Interviewer: What is the target, and where does the binder sit?

Designer: It is a HigA family addiction module antidote protein from Pseudomonadota, possibly just one domain. The binder, a nanobody, is modelled against a loop near its N-terminus and the neighbouring helices.

Interviewer: The target sequence is: MRATTDQWNPHWAVHPGEHLAACIGSHGLSRERFARVADIPVETIDAIIGGQHPITLDIAVRIERSLGIMPDLWFILQSKWHRQQKAS

The starting nanobody is: QVQLVESGGGVVQPGRSLRLSCAASGFTANIIQTGWYRQAPGKQRELVARISNSGPYINYADSVKGRFTISRDNSKNTMYLQMNSLKPEDTAVYYCYAGQLGPGFGEYTHWGQGTQVTVSS

Modelled complex:
């Protein structure tokens, strides 16, 4: 039997900011417009996307109010990323 | 739908170099990361290298670290894998892949048809 691996995960974990960038784009928003809607400074959004700033609870709540995304998703992603950083 | 096409494979002697290319076309919005995996006959797929689409993250398998370099040219929607100091154990079909954001924060993975790399004297 040939092993075809549906179980195989082809990715290293990515920083949650990479997910945020994709999510903003999928809602049809520029970074600048998202910053206004979410009441988050654009430089903070840029830092999150670049991996220089965590998604805090305050930021996650603002994302929920603007995009409807539950804060727990960001903390799950951050936990996954932090686990990979410890293992490497 | 994202389409990925690999090129640059071939047969080379140990110690030589190859550069693989992966051209992306179609719906490329919301790609989070791209990379390479390889599969030798009778073996499971092995992640080789990845590069984040937006952030500063690059990762390599320990077996290729220091010999392979991944890079990306976003103006051409093309990713590259420079493979130096090739060894017989690098012989495999090399596939590029792209991780794309899907519903519920699920990452949907696309991969190409593969390009054969054979390192043999």
């Amino acid at each position: 039997m040939r092993a075809t691996t549906d179980q195989w995960n082809p990715h290293w974990a990515v920083h949650p900011g990479e997910h945020l960038a994709a999510c903003i784009g999928s809602h049809g928003l520029s970074r600048e417009r998202f910053a206004r809607v979410a009441d988050i400074p654009v430089e903070t959004i840029d830092a999150i996307i670049g991996g220089q700033h965590p998604i805090t609870l305050d930021i996650a709540v603002r994302i929920e109010r603007s995009l409807g995304i539950m804060p727990d998703l960001w903390f799950i992603l951050q936990s996954k990323w932090h686990r990979q950083q410890k293992a490497s | 739908q994202v389409q990925l096409v690999e090129s640059g494979g071939g047969v080379v002697q140990p110690g030589r170099s190859l550069r693989l290319s992966c051209a992306a076309s179609g719906f490329t919005a919301n790609i989070i990361q791209t990379g390479w995996y390889r599969q030798a006959p009778g073996k499971q797929r092995e992640l080789v290298a990845r590069i984040s689409n937006s952030g500063p993250y690059i990762n390599y398998a320990d077996s290729v670290k220091g010999r392979f370099t991944i890079s990306r040219d976003n103006s051409k929607n093309t990713m590259y894998l420079q493979m130096n100091s090739l060894k017989p154990e690098d012989t495999a079909v090399y596939y590029c892949y792209a991780g794309q954001l899907g519903p519920g924060f699920g990452e949907y993975t696309h991969w190409g048809q593969g390009t054969q790399v054979t390192v043999s004297s």

How should we read the trials?

Designer: The structures, and every verdict on whether binding rises, falls or holds, are computed rather than measured. Numbering runs sequentially along each chain, without an antibody scheme.

Interviewer: What is aspartate in place of the binder's Pro56 likely to do to binding?

Designer: Likely diminish it, so proline stays. This CDR2 residue rests against target Gly50. The variant has no reliable modelled placement, so contacts cannot explain the drop.

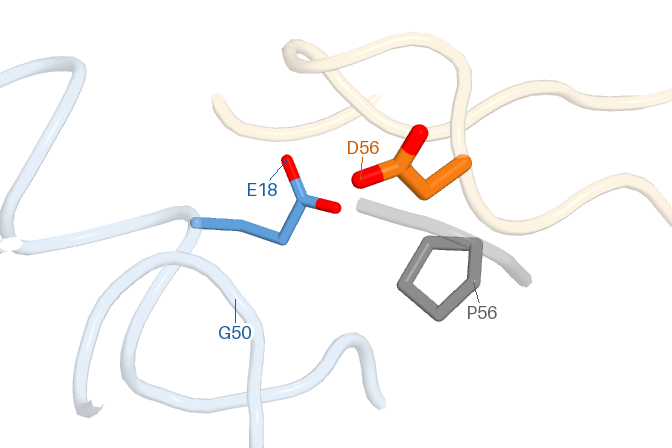
Aspartate (orange) in place of Pro56 (gray), with target Glu18 and Gly50 in blue. Dashes in these pictures mark polar contacts in a single prediction; the discussion ignores those that don't recur across predictions.

Interviewer: How would glycine in place of Thr109 change the interaction?

Designer: It is predicted to strengthen it, and this becomes the working design. In CDR3, threonine touches target Pro10, while glycine makes no lasting contact. Framework Tyr37 gains a hydrogen bond to target His11, and framework packing on target Trp8 is lost, so the benefit may be indirect.

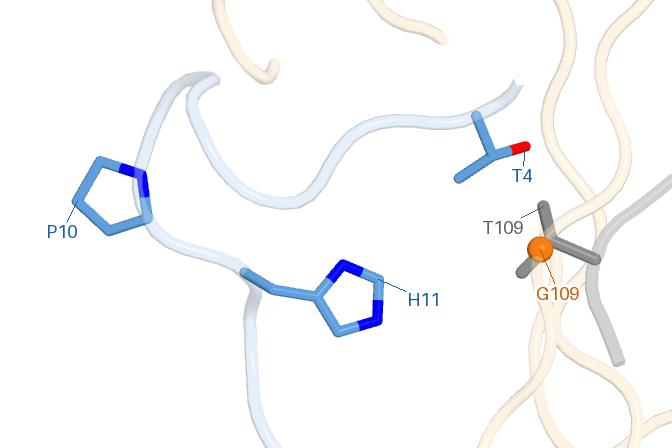
Glycine in place of Thr109, with target Thr4, Pro10 and His11.

Interviewer: Would tyrosine in place of Leu101 leave binding unaffected?

Designer: No, predicted binding rises, and tyrosine is carried forward. Leucine at this CDR3 position meets only target His19, whereas tyrosine also reaches Ala22, Cys23 and Ser26. Covering more of that helix probably helps, though the binder also shifts and makes new CDR1 contacts.

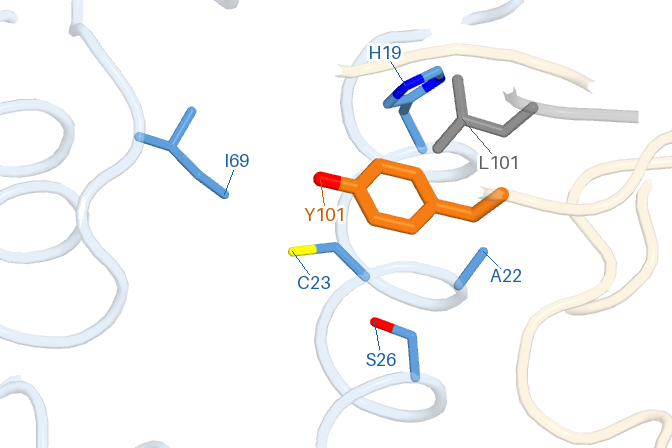
Tyrosine in place of Leu101, with target His19, Ala22, Cys23 and Ser26.

Interviewer: Which binds more tightly, the working design or a variant with lysine in place of Tyr101?

Designer: The working design, by a wide predicted margin. Lysine keeps target Ala22 and Cys23 but loses His19 and Ser26. A flexible, charged chain seems a poor substitute for the ring.

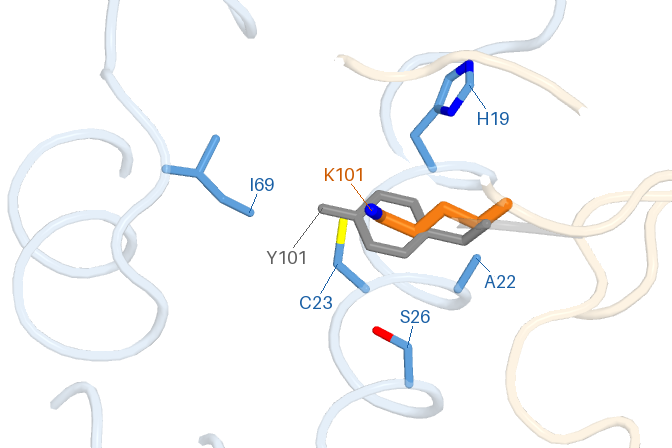
Lysine in place of Tyr101, with target His19, Ala22, Cys23 and Ser26.

Interviewer: What is proline in place of Tyr101 likely to do?

Designer: Likely diminish binding greatly, so tyrosine stays. Of the ring's target partners, proline retains only Ala22. It has little reach and no side-chain hydrogen bonding, and it may also constrain the loop.

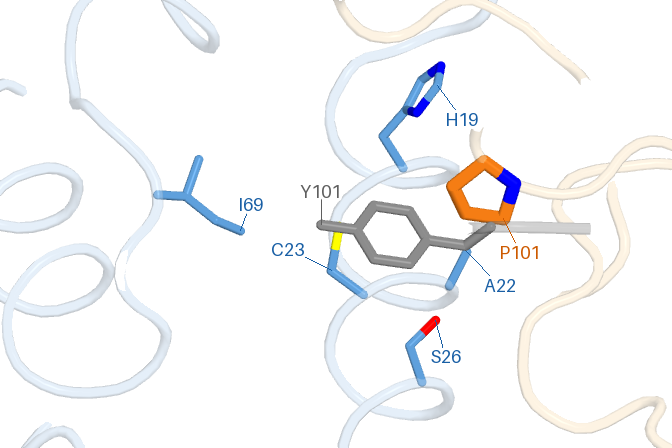
Proline in place of Tyr101, with target His19, Ala22, Cys23 and Ser26.

Interviewer: How would glutamines in place of both Tyr57 and Tyr101 change the interaction?

Designer: They are predicted to strengthen it greatly, and both join the working design. In CDR2, position 57 trades contacts with target His15, Glu18 and Trp81 for a hydrogen bond to the Gly50 backbone. Gln101 gives up target Cys23 and Ser26 but hydrogen bonds to both the backbone and side chain of His19. The binder shifts, and its Asn53 and Ser54 backbones bond to target Glu18. Well-placed polar groups may outweigh broad packing, but neither mutation can take the credit alone.

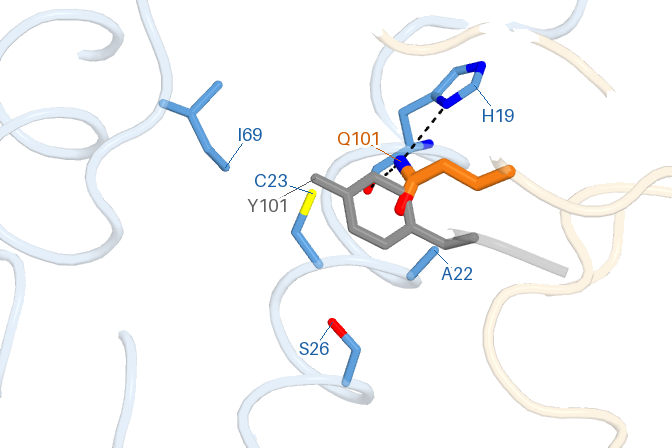
Glutamine in place of Tyr101, with target His19, Ala22, Cys23 and Ser26.

Interviewer: Is it true that asparagine in place of Gln101 would leave binding unaffected?

Designer: No, predicted binding drops sharply, so glutamine stays. The shorter amide still bonds to the side chain of target His19 but misses its backbone. The binder also moves, and its Pro56 and Gln57 lose target Gly50, which may add to the cost.

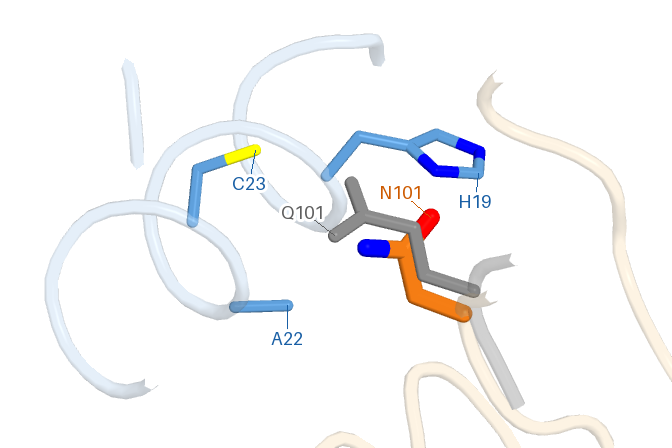
Asparagine in place of Gln101, with target His19, Ala22 and Cys23.

Interviewer: Compare valine in place of Phe105 with the working design. Which binds more tightly?

Designer: The working design is predicted to. Phe105, in CDR3, lies in a largely hydrophobic patch formed by target His19, Cys23, Ile69, Leu73, Trp74 and Leu77. Valine loses Cys23 and Ile69, suggesting that it has suitable chemistry but too little bulk.

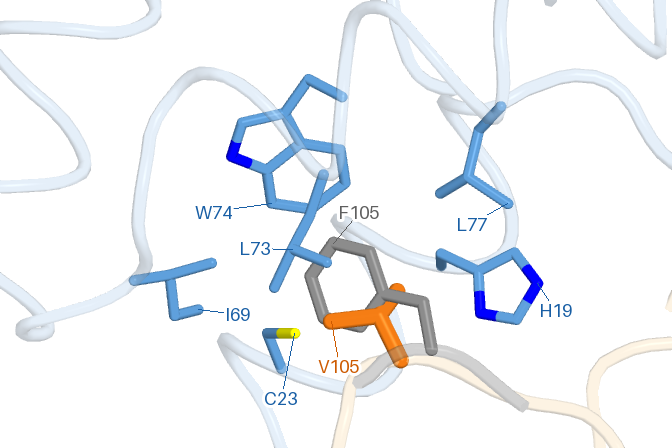
Valine in place of Phe105, with target His19, Cys23, Ile69, Leu73, Trp74 and Leu77.

Interviewer: What are phenylalanine in place of Asn59 and valine in place of Glu107 likely to do together?

Designer: Likely diminish binding greatly, so neither is kept. Asn59, in CDR2, packs against and hydrogen bonds to target Trp12, whereas phenylalanine finds no stable partner. In CDR3, Glu107 only grazes Trp12, and valine only grazes target His19. The lost bond may matter, but the binder shifts and the two effects cannot be separated.

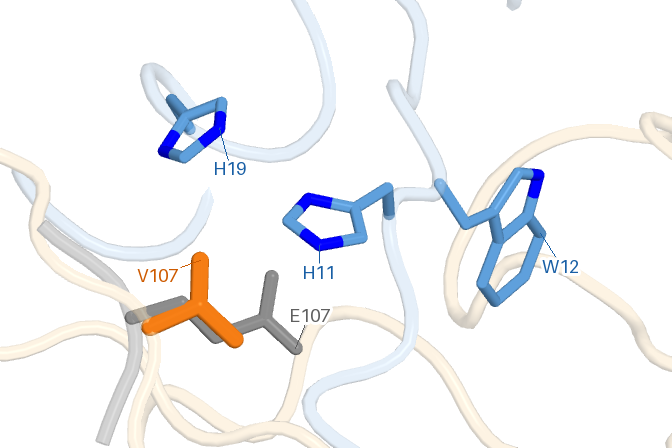
Valine in place of Glu107, with target His11, Trp12 and His19.

Interviewer: How would arginine in place of Gln33 change the interaction?

Designer: It is expected to weaken it greatly, so glutamine stays. Either residue at this CDR1 position bonds to the backbone of target Trp12 and touches Val14. The binder repositions, but the contacts do not explain the loss.

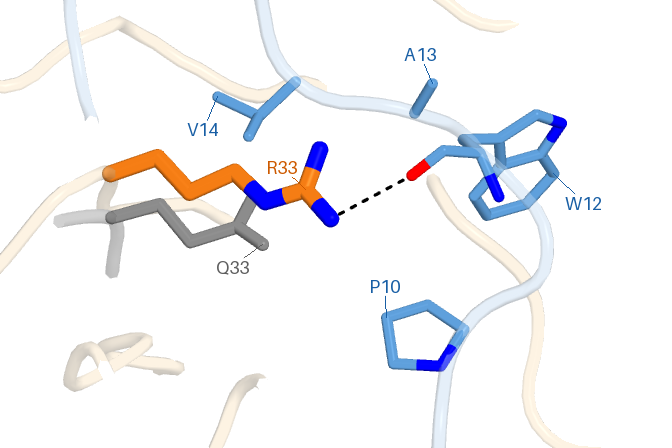
Arginine in place of Gln33, with target Pro10, Trp12, Ala13 and Val14.

Interviewer: Would isoleucine in place of Arg50 leave binding unaffected?

Designer: Yes, essentially unaffected in the prediction, and the working design keeps arginine. Both side chains lie against target Trp12 from CDR2, although the binder shifts. Nonpolar contact may matter more here than charge.

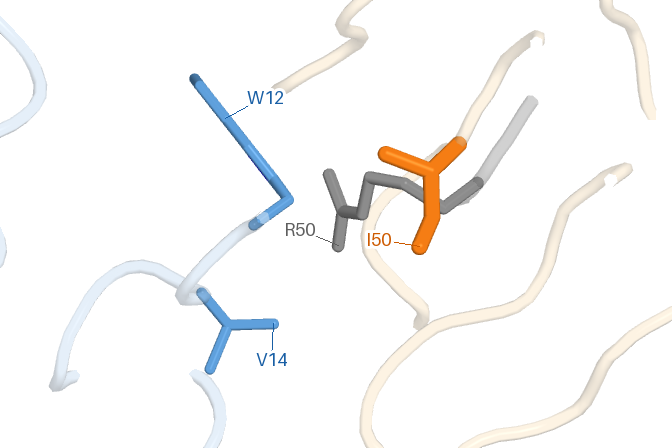
Isoleucine in place of Arg50, with target Trp12 and Val14.

Interviewer: Which binds more tightly, a variant with asparagine in place of Gln57 or the working design?

Designer: The working design, by a large computed margin. Asparagine only brushes target Gly50, apparently too short to keep the hydrogen bond. The backbones of binder Asn53 and Gly55 also lose their bonds to target Glu18, so glutamine may help seat the whole loop.

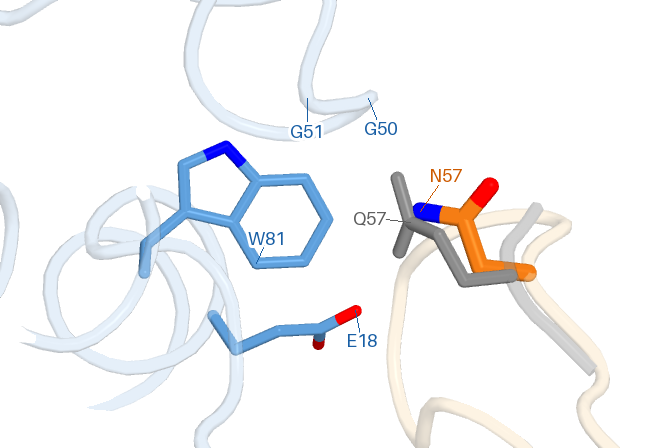
Asparagine in place of Gln57, with target Glu18, Gly50, Gly51 and Trp81.

Interviewer: What is arginine in place of Ile32 likely to do?

Designer: Likely diminish binding severely, so isoleucine stays. It sits in CDR1 against target Glu18 and His19. Arginine might seem a natural partner for glutamate, but this variant cannot be placed with confidence, leaving the cause uncertain.

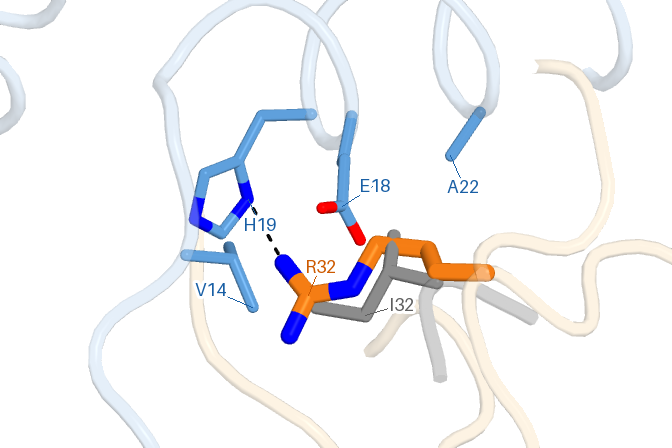
Arginine in place of Ile32, with target Val14, Glu18, His19 and Ala22.

Interviewer: How would valine in place of Ile32, with glycine in place of Ser54, change the interaction?

Designer: The pair is predicted to weaken it and is not kept. Valine retains target Glu18 and His19 and adds Val14, while glycine preserves the CDR2 backbone bond to Glu18. These contacts neither explain the decline nor single out either mutation.

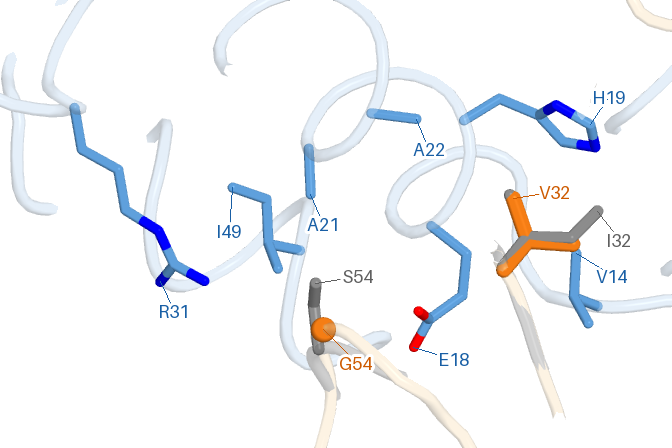
Valine and glycine in place of Ile32 and Ser54, with target Val14, Glu18 and His19.

Interviewer: Is it true that serine in place of Gln101 would leave binding unaffected?

Designer: No, predicted binding drops, and glutamine remains. Serine bonds to the side chain of target His19 but loses the backbone bond and the packing on His19 and Ala22. CDR2 again lets go of target Gly50. Reach probably matters, though length alone cannot explain why serine costs less than asparagine.

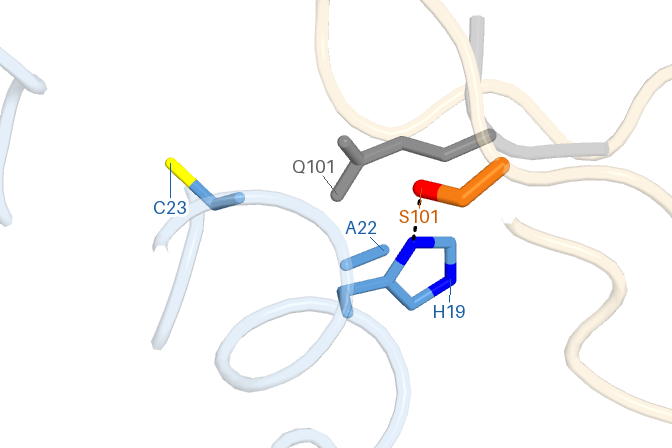
Serine in place of Gln101, with target His19, Ala22 and Cys23.

Interviewer: Compare glycine in place of Pro56 plus asparagine in place of Gln57 with the working design. Which binds more tightly?

Designer: The working design, in the prediction. Glycine only skims target Gly50, and asparagine has no steady partner. The binder shifts, and its Gly55 loses the bond to target Glu18. The penalty is smaller than with Asn57 alone, perhaps because a more flexible loop can adjust.

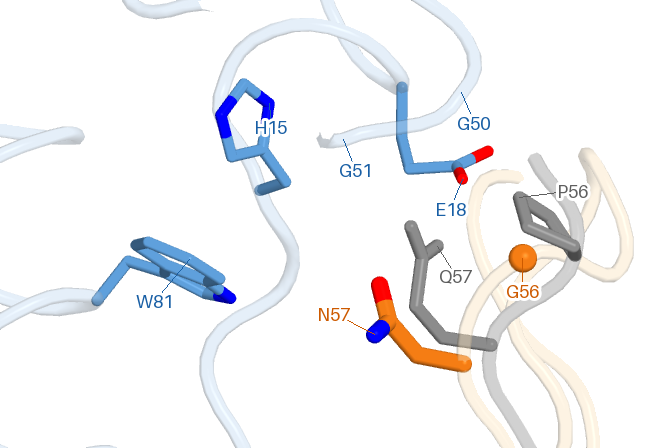
Glycine and asparagine in place of Pro56 and Gln57, with target His15, Glu18 and Gly50.

Interviewer: What is tyrosine in place of Gly55 likely to do?

Designer: Likely diminish binding greatly, so glycine stays. This CDR2 position keeps its backbone bond to target Glu18, and tyrosine adds packing against His15, Glu18, Gly50, Gly51 and Trp81. However, binder Gln57 loses its bond to Gly50. The ring may crowd a turn that suits glycine.

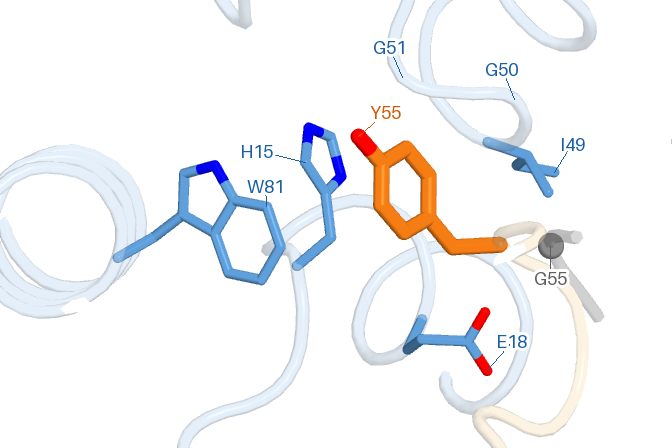
Tyrosine in place of Gly55, with target His15, Glu18, Gly50, Gly51 and Trp81.

Interviewer: Which design is best overall?

Designer: The one with glutamines in place of Tyr57 and Leu101, and glycine in place of Thr109. It is predicted to bind far better than the start, with a confidently modelled interface.

Its sequence is: QVQLVESGGGVVQPGRSLRLSCAASGFTANIIQTGWYRQAPGKQRELVARISNSGPQINYADSVKGRFTISRDNSKNTMYLQMNSLKPEDTAVYYCYAGQQGPGFGEYGHWGQGTQVTVSS

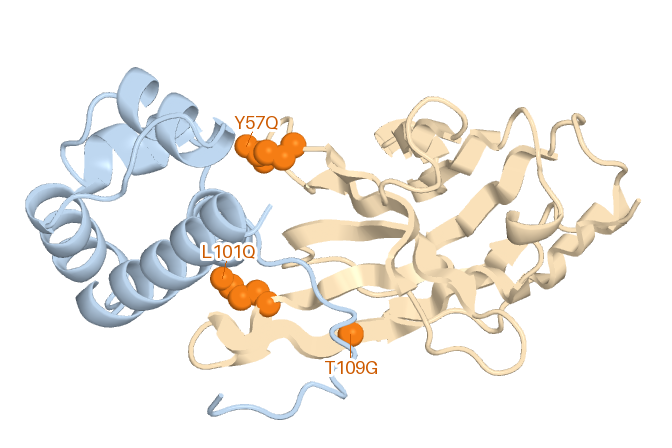
The whole final complex, with the target pale blue, the binder pale orange and side chains that differ from the start as orange spheres.

Interviewer: What does this target want from a binder?

Designer: The predictions favor polar side chains long enough to reach its backbone: Gln101 at target His19, Gln57 at Gly50 and Gln33 at Trp12. They favor a large hydrophobic ring at binder position 105 for the patch around target Trp74, and isoleucine at 32 against target Glu18 and His19. In CDR2, the preferred arrangement has the backbone of residues 53 to 55 bonded to target Glu18, Pro56 against Gly50 and Asn59 at Trp12. Binder position 50 accepts arginine or isoleucine, and 109 does better as glycine than threonine.

On the binder, the predictions argue against shortening Gln57 or Gln101, shrinking Phe105, or introducing arginine at 32 or 33, aspartate at 56, or lysine or proline at 101. They also disfavor tyrosine at 55, even though it touches more of the target.